# Nanobody mutants against Aminobacterium ZapA

The target is cell division protein ZapA from Aminobacterium.

Target sequence: MSIPVRDVTLKLGKKEYHLKTTLNEESYGRVVSLLKESADKIGKETGQEHLLLLVSLHLAYCLDHANETFEDIIQKYSPGENSRP

Starting nanobody, numbered sequentially along the chain: QVQLQESGGGLVQAGGSLRLSCAASGRDISTYATGWYRQAPGKEREFVATIETGGDTYYADSVKGRFTISRDNAKNTVYLQMNSLKPEDTAVYYCAALDPFLTDSDGDIEDLAYWGQGTQVTVSS

Predicted starting complex, target first:
């Protein structure tokens, strides 16, 4: 059986996680960079579980805001079309 | 949780084309890295192609330029377009879906993938 996965190590906050991923090195690197940028903003005094929660919330908020901004742009430049319910 | 059903296999002459389908039910296929694998008699199952959740595609060297993987999210289906088929492509083709991130505590990778039942492709000379 040869499912193409790679072993990777993610260092986030105080812990190191050993994962398997299907992503290539470039895509994995972009995802990890986003995680680490979010974690850096929260600070080192946060407990590990709370760090992961706040990283998750921060990334979800950014995704929600990006979707909102994108739909506002589409609405402005898409005559006669609503892009959101 | 996701169930996969392959279709589109059959007998084709060398140089011909086939399109395989992998229809998913139960879960949204776009949340998985979904790929095609094949196993010829007496050989180990080998990677053919994969499409990531984000749409990036990857191919084994032996099929690059001849096979194309694609996904139709509205139909919850992944396809393998196989062109310029060779007798060496004869195999049972399997569709598999895998979470793009797994931990060691999740268990054996091959047990964590969701597999279809396979579809036979036979390429005659």
């Amino acid at each position: 059986m040869s499912i193409p996965v790679r072993d990777v190590t993610l260092k986030l906050g105080k812990k190191e996680y050993h994962l398997k991923t299907t992503l290539n090195e470039e895509s994995y690197g972009r995802v990890v960079s986003l995680l680490k940028e979010s974690a850096d903003k929260i600070g080192k005094e946060t407990g590990q579980e709370h760090l992961l929660l706040l990283v998750s919330l921060h990334l979800a908020y950014c995704l929600d805001h990006a979707n909102e901004t994108f739909e506002d742009i589409i609405q402005k430049y898409s005559p006669g079309e609503n892009s959101r319910p | 949780q996701v169930q996969l059903q392959e279709s589109g296999g059959g007998l084709v002459q060398a140089g011909g084309s086939l399109r395989l389908s992998c229809a998913a039910s139960g879960r949204d296929i776009s949340t998985y890295a979904t790929g095609w694998y094949r196993q010829a008699p007496g050989k180990e199952r080998e990677f053919v192609a994969t499409i990531e959740t984000g749409g990036d595609t990857y191919y084994a060297d032996s099929v690059k330029g001849r096979f194309t993987i694609s996904r139709d999210n509205a139909k919850n289906t992944v396809y393998l377009q196989m062109n310029s088929l060779k007798p060496e492509d004869t195999a049972v083709y399997y569709c598999a879906a895998l979470d793009p991130f797994l931990t060691d505590s999740d268990g054996d990778i091959e047990d964590l993938a969701y597999w279809g039942q396979g579809t036979q492709v036979t390429v005659s000379s």

All structures and binding changes described here are computational predictions, and none has been measured.

## CDR3 and CDR2 around target T22

In the model, the binder mutation D99E leaves the nanobody about as sticky toward the target as the starting design. The aspartate, in CDR3, only grazes target T22, and glutamate does the same. The extra methylene lets the same negative charge reach further, but it finds no new partner. The starting design remains the current lead.

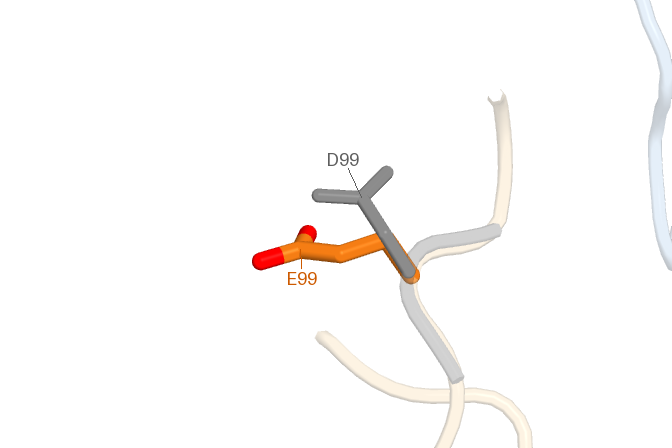
Close-up of binder D99E, with the old side chain gray and the new one orange; target residues, blue in the other close-ups, are too distant to be drawn. In every panel, a dashed line is a polar contact in that particular model; the text follows the consensus of the predictions, so the two can differ.

P100H is predicted to make the binder less potent at binding than the current lead. P100, next along CDR3, makes backbone hydrogen bonds with target T21 and T22, the latter main chain to main chain. With histidine there, the model cannot place the binder reliably. Proline restricts the backbone, so it plausibly holds the loop in the shape these bonds need. The mutation is dropped.

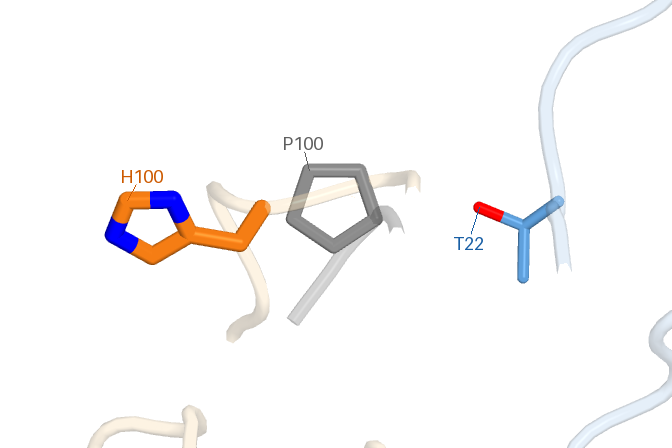
Binder P100H, shown with target T22.

The computed affinity of the E52L/D99E mutant, set against the current lead, comes out ahead. In CDR2, E52 hydrogen-bonds to target T22 and rests against T22 and L23, whereas L52 only brushes target I3, P4 and T22. Binder E99 now makes a backbone hydrogen bond to target T22. The pose also shifts. Framework Y37 gains a hydrogen bond to the backbone of target I3, and framework F47 settles against target M1 and S2. Both give up their packing with target P4, and binder R45 leaves target M1.

Since D99E alone changes little, E52L probably matters, either by itself or together with E99. Removing a charge beside a largely nonpolar patch may let the target's N-terminus sit better on the framework. Both mutations are carried forward in the new lead.

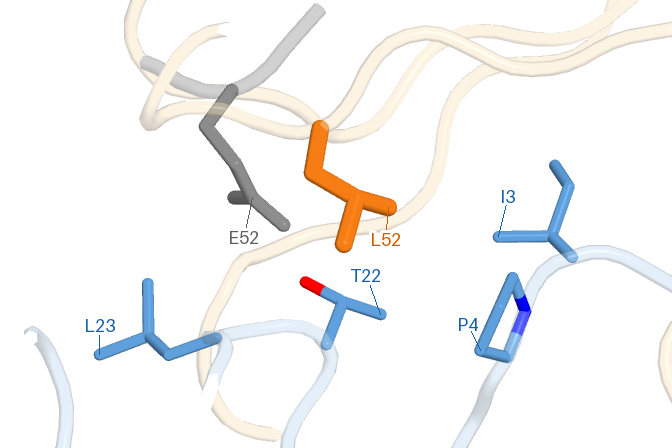
Binder E52L, shown with target I3, P4, T22 and L23.

## CDR3 positions 100 and 101

For F101Y, predicted affinity is sharply down from the current lead. Binder F101 nestles among target T21 on a strand, L23 on a loop, and Y28 and V31 on a helix. Tyrosine adds only a hydroxyl, yet the mutant has no dependable binding pose. A likely reading is that this mostly hydrophobic pocket has neither room nor a hydrogen-bond partner for a polar group at the ring's tip. F101 stays.

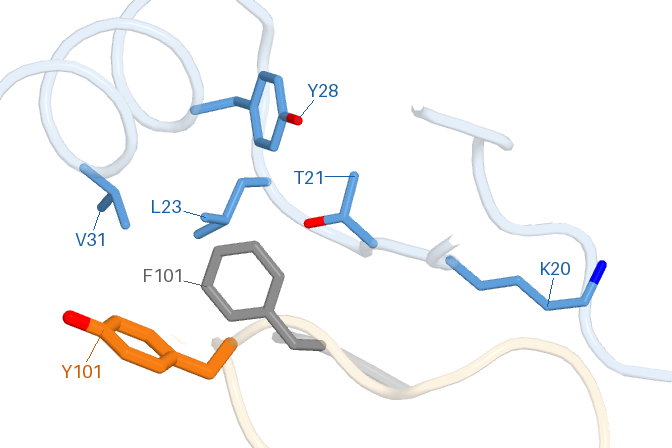
Binder F101Y, shown with target K20, T21, L23, Y28 and V31.

The P100L mutant is expected to bind far more weakly than the current lead. In the lead, P100 lies against target L23 as well as making its backbone bonds to target T21 and T22. Leucine is also nonpolar, but the model finds no convincing arrangement for it. Taken with the histidine mutant, this suggests that the position depends on proline's compact ring and constrained backbone, which hydrophobicity cannot replace.

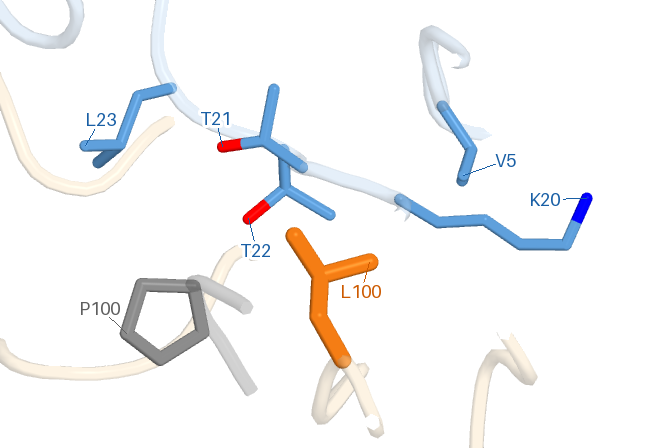
Binder P100L laid onto the earlier design's pose, with target V5, K20, T21, T22 and L23.

F101G seems to hurt predicted binding severely. Glycine removes the whole side chain that meets target T21, L23, Y28 and V31, and no reliable complex emerges. The pocket is presumably left empty, and CDR3 may also become more flexible. Taking the ring away thus joins adding a hydroxyl as a costly change, and the lead is unchanged.

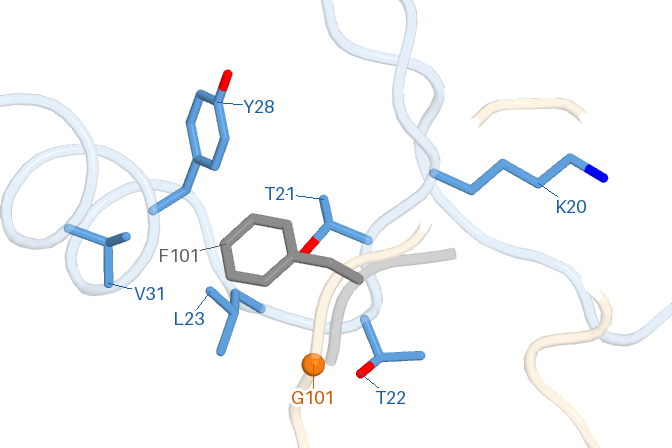
Binder F101G, shown with target K20, T21, T22, L23, Y28 and V31.

As modelled, P100H/F101S makes the binder much less sticky than the current lead. It replaces both the proline that bonds with target T21 and T22 and the ring that reaches target Y28 and V31, and the binder's placement becomes uncertain. Serine is small and polar, a poor chemical match for that pocket. Its share of the loss cannot be separated, however, because P100H is already unfavorable alone in the starting design. Neither is kept.

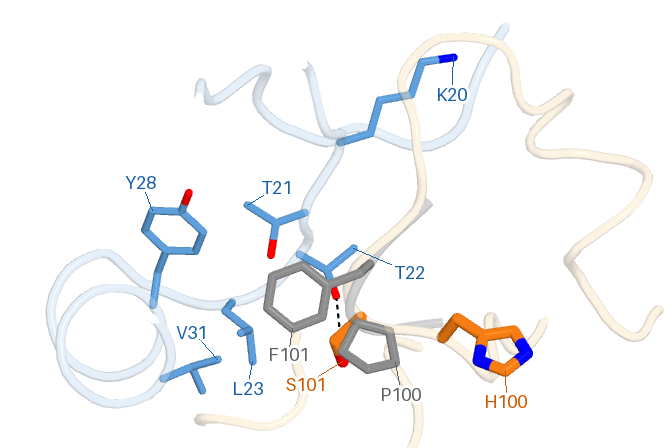
Binder P100H/F101S, shown with target K20, T21, T22, L23, Y28 and V31.

## CDR1, CDR2 and the target's N-terminus

D28P/Y59F is predicted to make the binder more potent at binding than the current lead. Binder position 28, in CDR1, has no lasting contact with the target as either aspartate or proline. Position 59, in CDR2, just skims target M1 with or without its hydroxyl. The contacts do not explain the gain. Proline might stiffen CDR1 usefully, but neither mutation is tested alone. Both go forward, so the current lead carries D28P/E52L/Y59F/D99E.

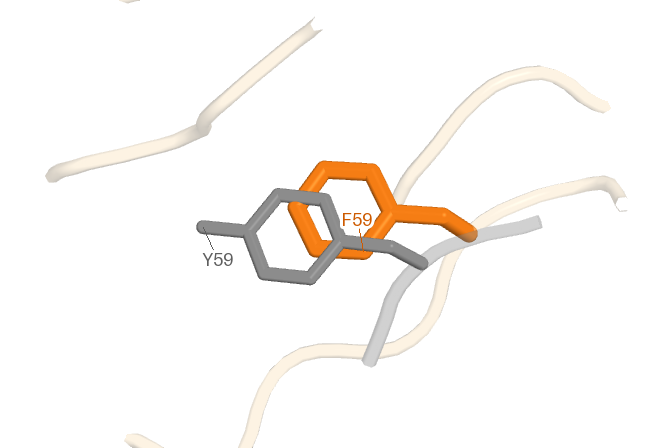
Binder Y59F, with no target residue near enough to be drawn.

In computed affinity, the T50W mutant falls behind the current lead. T50, in CDR2, sits against target I3 and P4, while tryptophan keeps only I3. The framework is affected too: binder Y37 loses both its hydrogen bond and its packing with target I3, and binder F47 loses its hold on the same residue. The bulky indole appears to displace the target's N-terminal segment from these partners. T50 is retained.

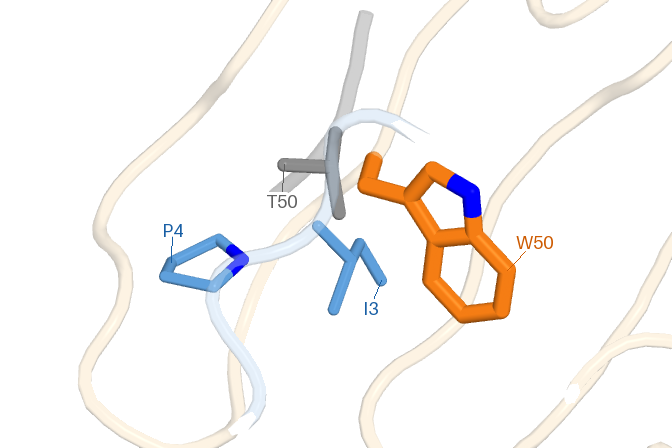
Binder T50W, shown with target I3 and P4.

With T50I/D56S, predicted affinity drops far below that of the current lead. I50 meets target I3 and P4 as threonine does, but the hydrogen bond from binder Y37 to the target I3 backbone disappears. Further along CDR2, D56 has a glancing contact with target N24 that serine does not maintain. Both mutants that enlarge position 50 lose the Y37 bond, which hints that a small side chain there helps preserve it. D56S may also contribute, and the pair is discarded.

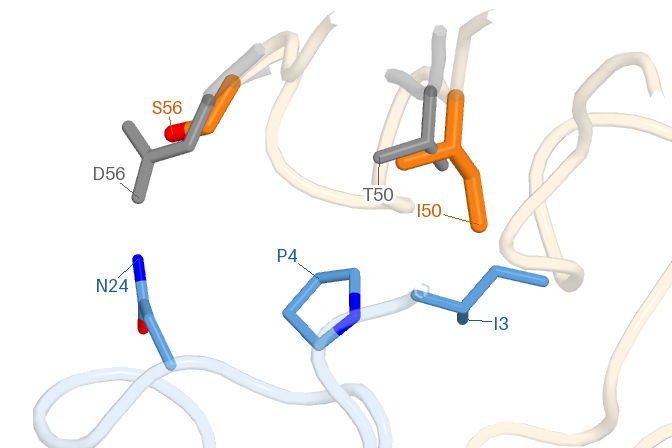
Binder T50I/D56S, shown with target I3, P4 and N24.

The L52N/D56L mutant is expected to show much weaker binding than the current lead. The original contacts are light, L52 with target I3, P4 and T22 and D56 with target N24, yet the model cannot settle on a pose once both are replaced. Asparagine brings a polar amide to a largely nonpolar patch, while leucine removes a charge near a polar target residue. Either could be costly. Both mutants that lose D56 fare badly, but each carries a second mutation, so its role stays unresolved.

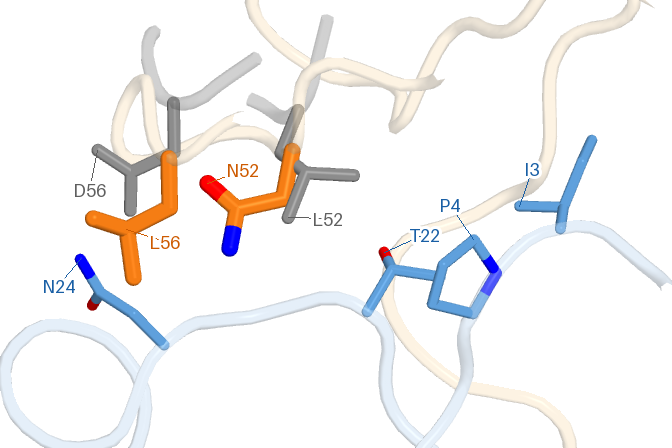
Binder L52N/D56L, shown with target I3, P4, T22 and N24.

G35M seems to hurt binding in the model. G35, in CDR1, hardly reaches target I3. Methionine packs against it, and binder I109 gains contact with it too. In exchange, binder F47 loses target S2 and I3, and binder Y58 loses target P4. As with T50W, added bulk near the target's N-terminus appears to disturb more useful packing than it creates. The lead keeps glycine.

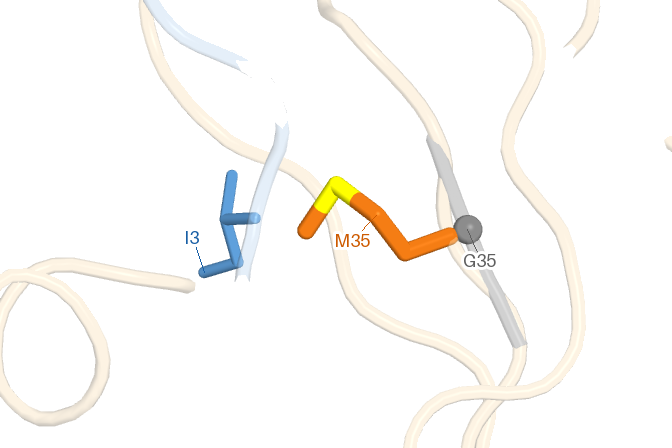
Binder G35M, shown with target I3.

## CDR3 from position 99 to 110

In the prediction, E110D leaves the binder roughly as sticky as the current lead. Neither glutamate nor aspartate at this CDR3 position holds a steady contact with the target. Shortening an unengaged side chain while keeping its charge would be expected to do little. E110 stays.

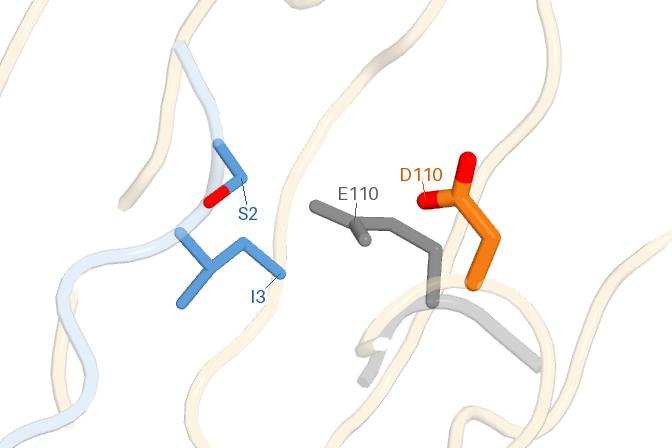
Binder E110D, shown with target S2 and I3.

F59Y/T103G is predicted to leave binding potency about equal to the current lead's. Restoring tyrosine at binder position 59 loses a faint contact with target M1. In CDR3, T103 grazes target L19 and K20, and glycine grazes only K20. Neither side chain looks essential, although opposing effects could be cancelling. The lead keeps F59 and T103.

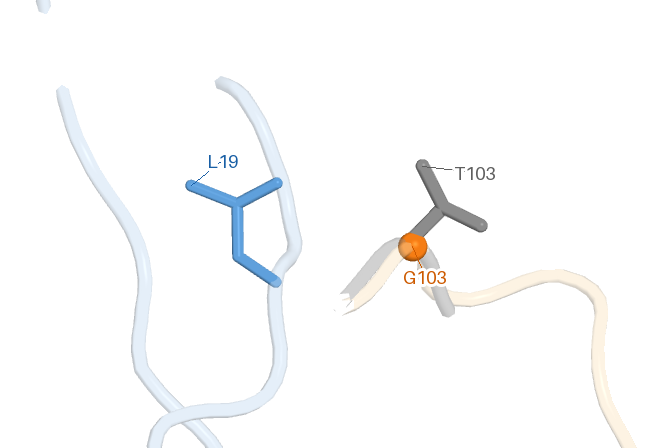
Binder T103G, shown with target L19.

The modelled affinity of the E99D/F101Y mutant comes out far behind the current lead. In this lead, E99 has only marginal contact with target T22, while F101 still occupies the pocket of target T21, L23, Y28 and V31. The mutant cannot be placed with confidence. F101Y is the probable cause, since it produces a large loss alone, whereas exchanging the two acids at position 99 makes little difference in the starting design. Neither mutation is kept.

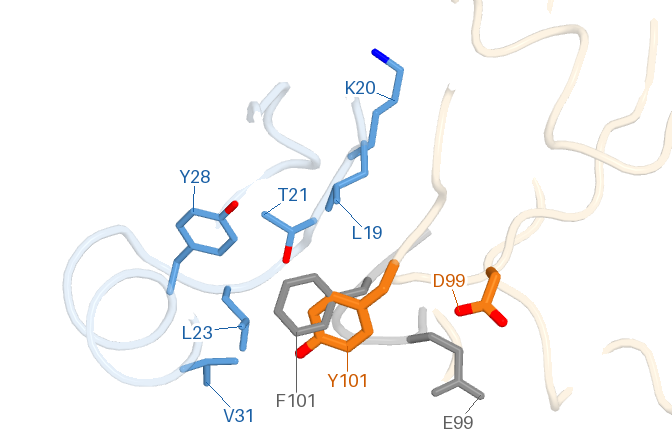
Binder E99D/F101Y, shown with target L19, K20, T21, L23, Y28 and V31.

For T103P, predicted affinity is up on the current lead. Threonine lightly touches target L19 and K20, and proline touches only K20, so added contact does not account for the gain. The neighboring binder residue, L102, pairs its backbone with that of target K20. Proline may hold this stretch of CDR3 in a shape suited to that pairing. This would fit the tolerance of glycine in the earlier double mutant if threonine itself offers little useful restraint. T103P is carried forward.

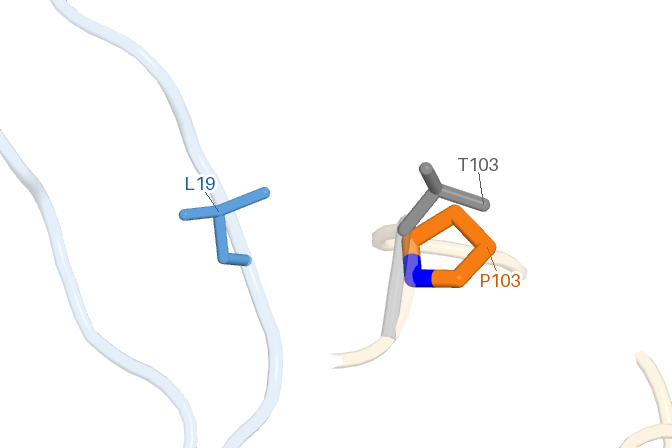
Binder T103P, shown with target L19.

## The whole interface

The best design of the series is D28P/E52L/Y59F/D99E/T103P. Its predicted binding is far better than the starting design's, and its interface is modelled with moderate confidence.

Final sequence: QVQLQESGGGLVQAGGSLRLSCAASGRPISTYATGWYRQAPGKEREFVATILTGGDTYFADSVKGRFTISRDNAKNTVYLQMNSLKPEDTAVYYCAALEPFLPDSDGDIEDLAYWGQGTQVTVSS

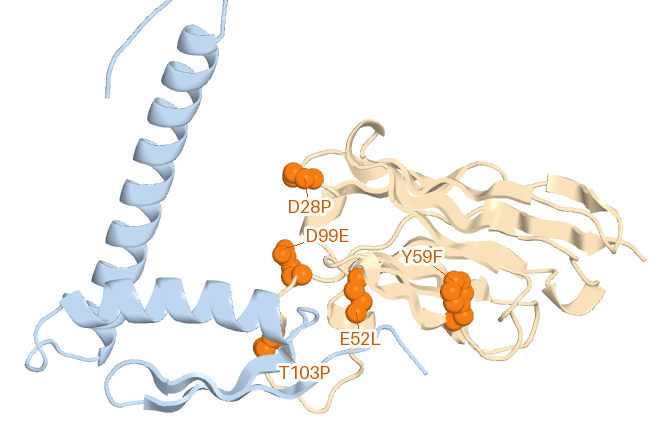
The whole final complex, with the target pale blue, the binder pale orange and the side chains that differ from the start as orange spheres.

The predictions favor a binder whose CDR3 runs along target K20 to T22, making backbone hydrogen bonds through P100 and L102. Position 100 prefers proline to histidine or leucine. Position 101 needs the nonpolar ring of phenylalanine against target T21, L23, Y28 and V31, where even tyrosine is strongly disfavored. Proline is also preferred at 103, probably for loop shape. In the final model, binder D104 forms a salt bridge with target K20 and rests on target H18, though it lies near the like charge of target D7; no mutant tests it.

The other main contact is with the target's N-terminus, M1 to P4, held by binder Y37, F47, T50, Y58 and L98. Here the predictions favor keeping the aromatic side chains in contact and the Y37 hydrogen bond to target I3 intact, with glycine at binder position 35, threonine at 50 and leucine at 52, alongside E99. Binder P28 and F59 are supported only as a pair, D56 is safest left alone, and either acid serves at 110. The changes to avoid are replacing P100, removing the F101 ring or making it polar, and crowding target I3 with larger side chains.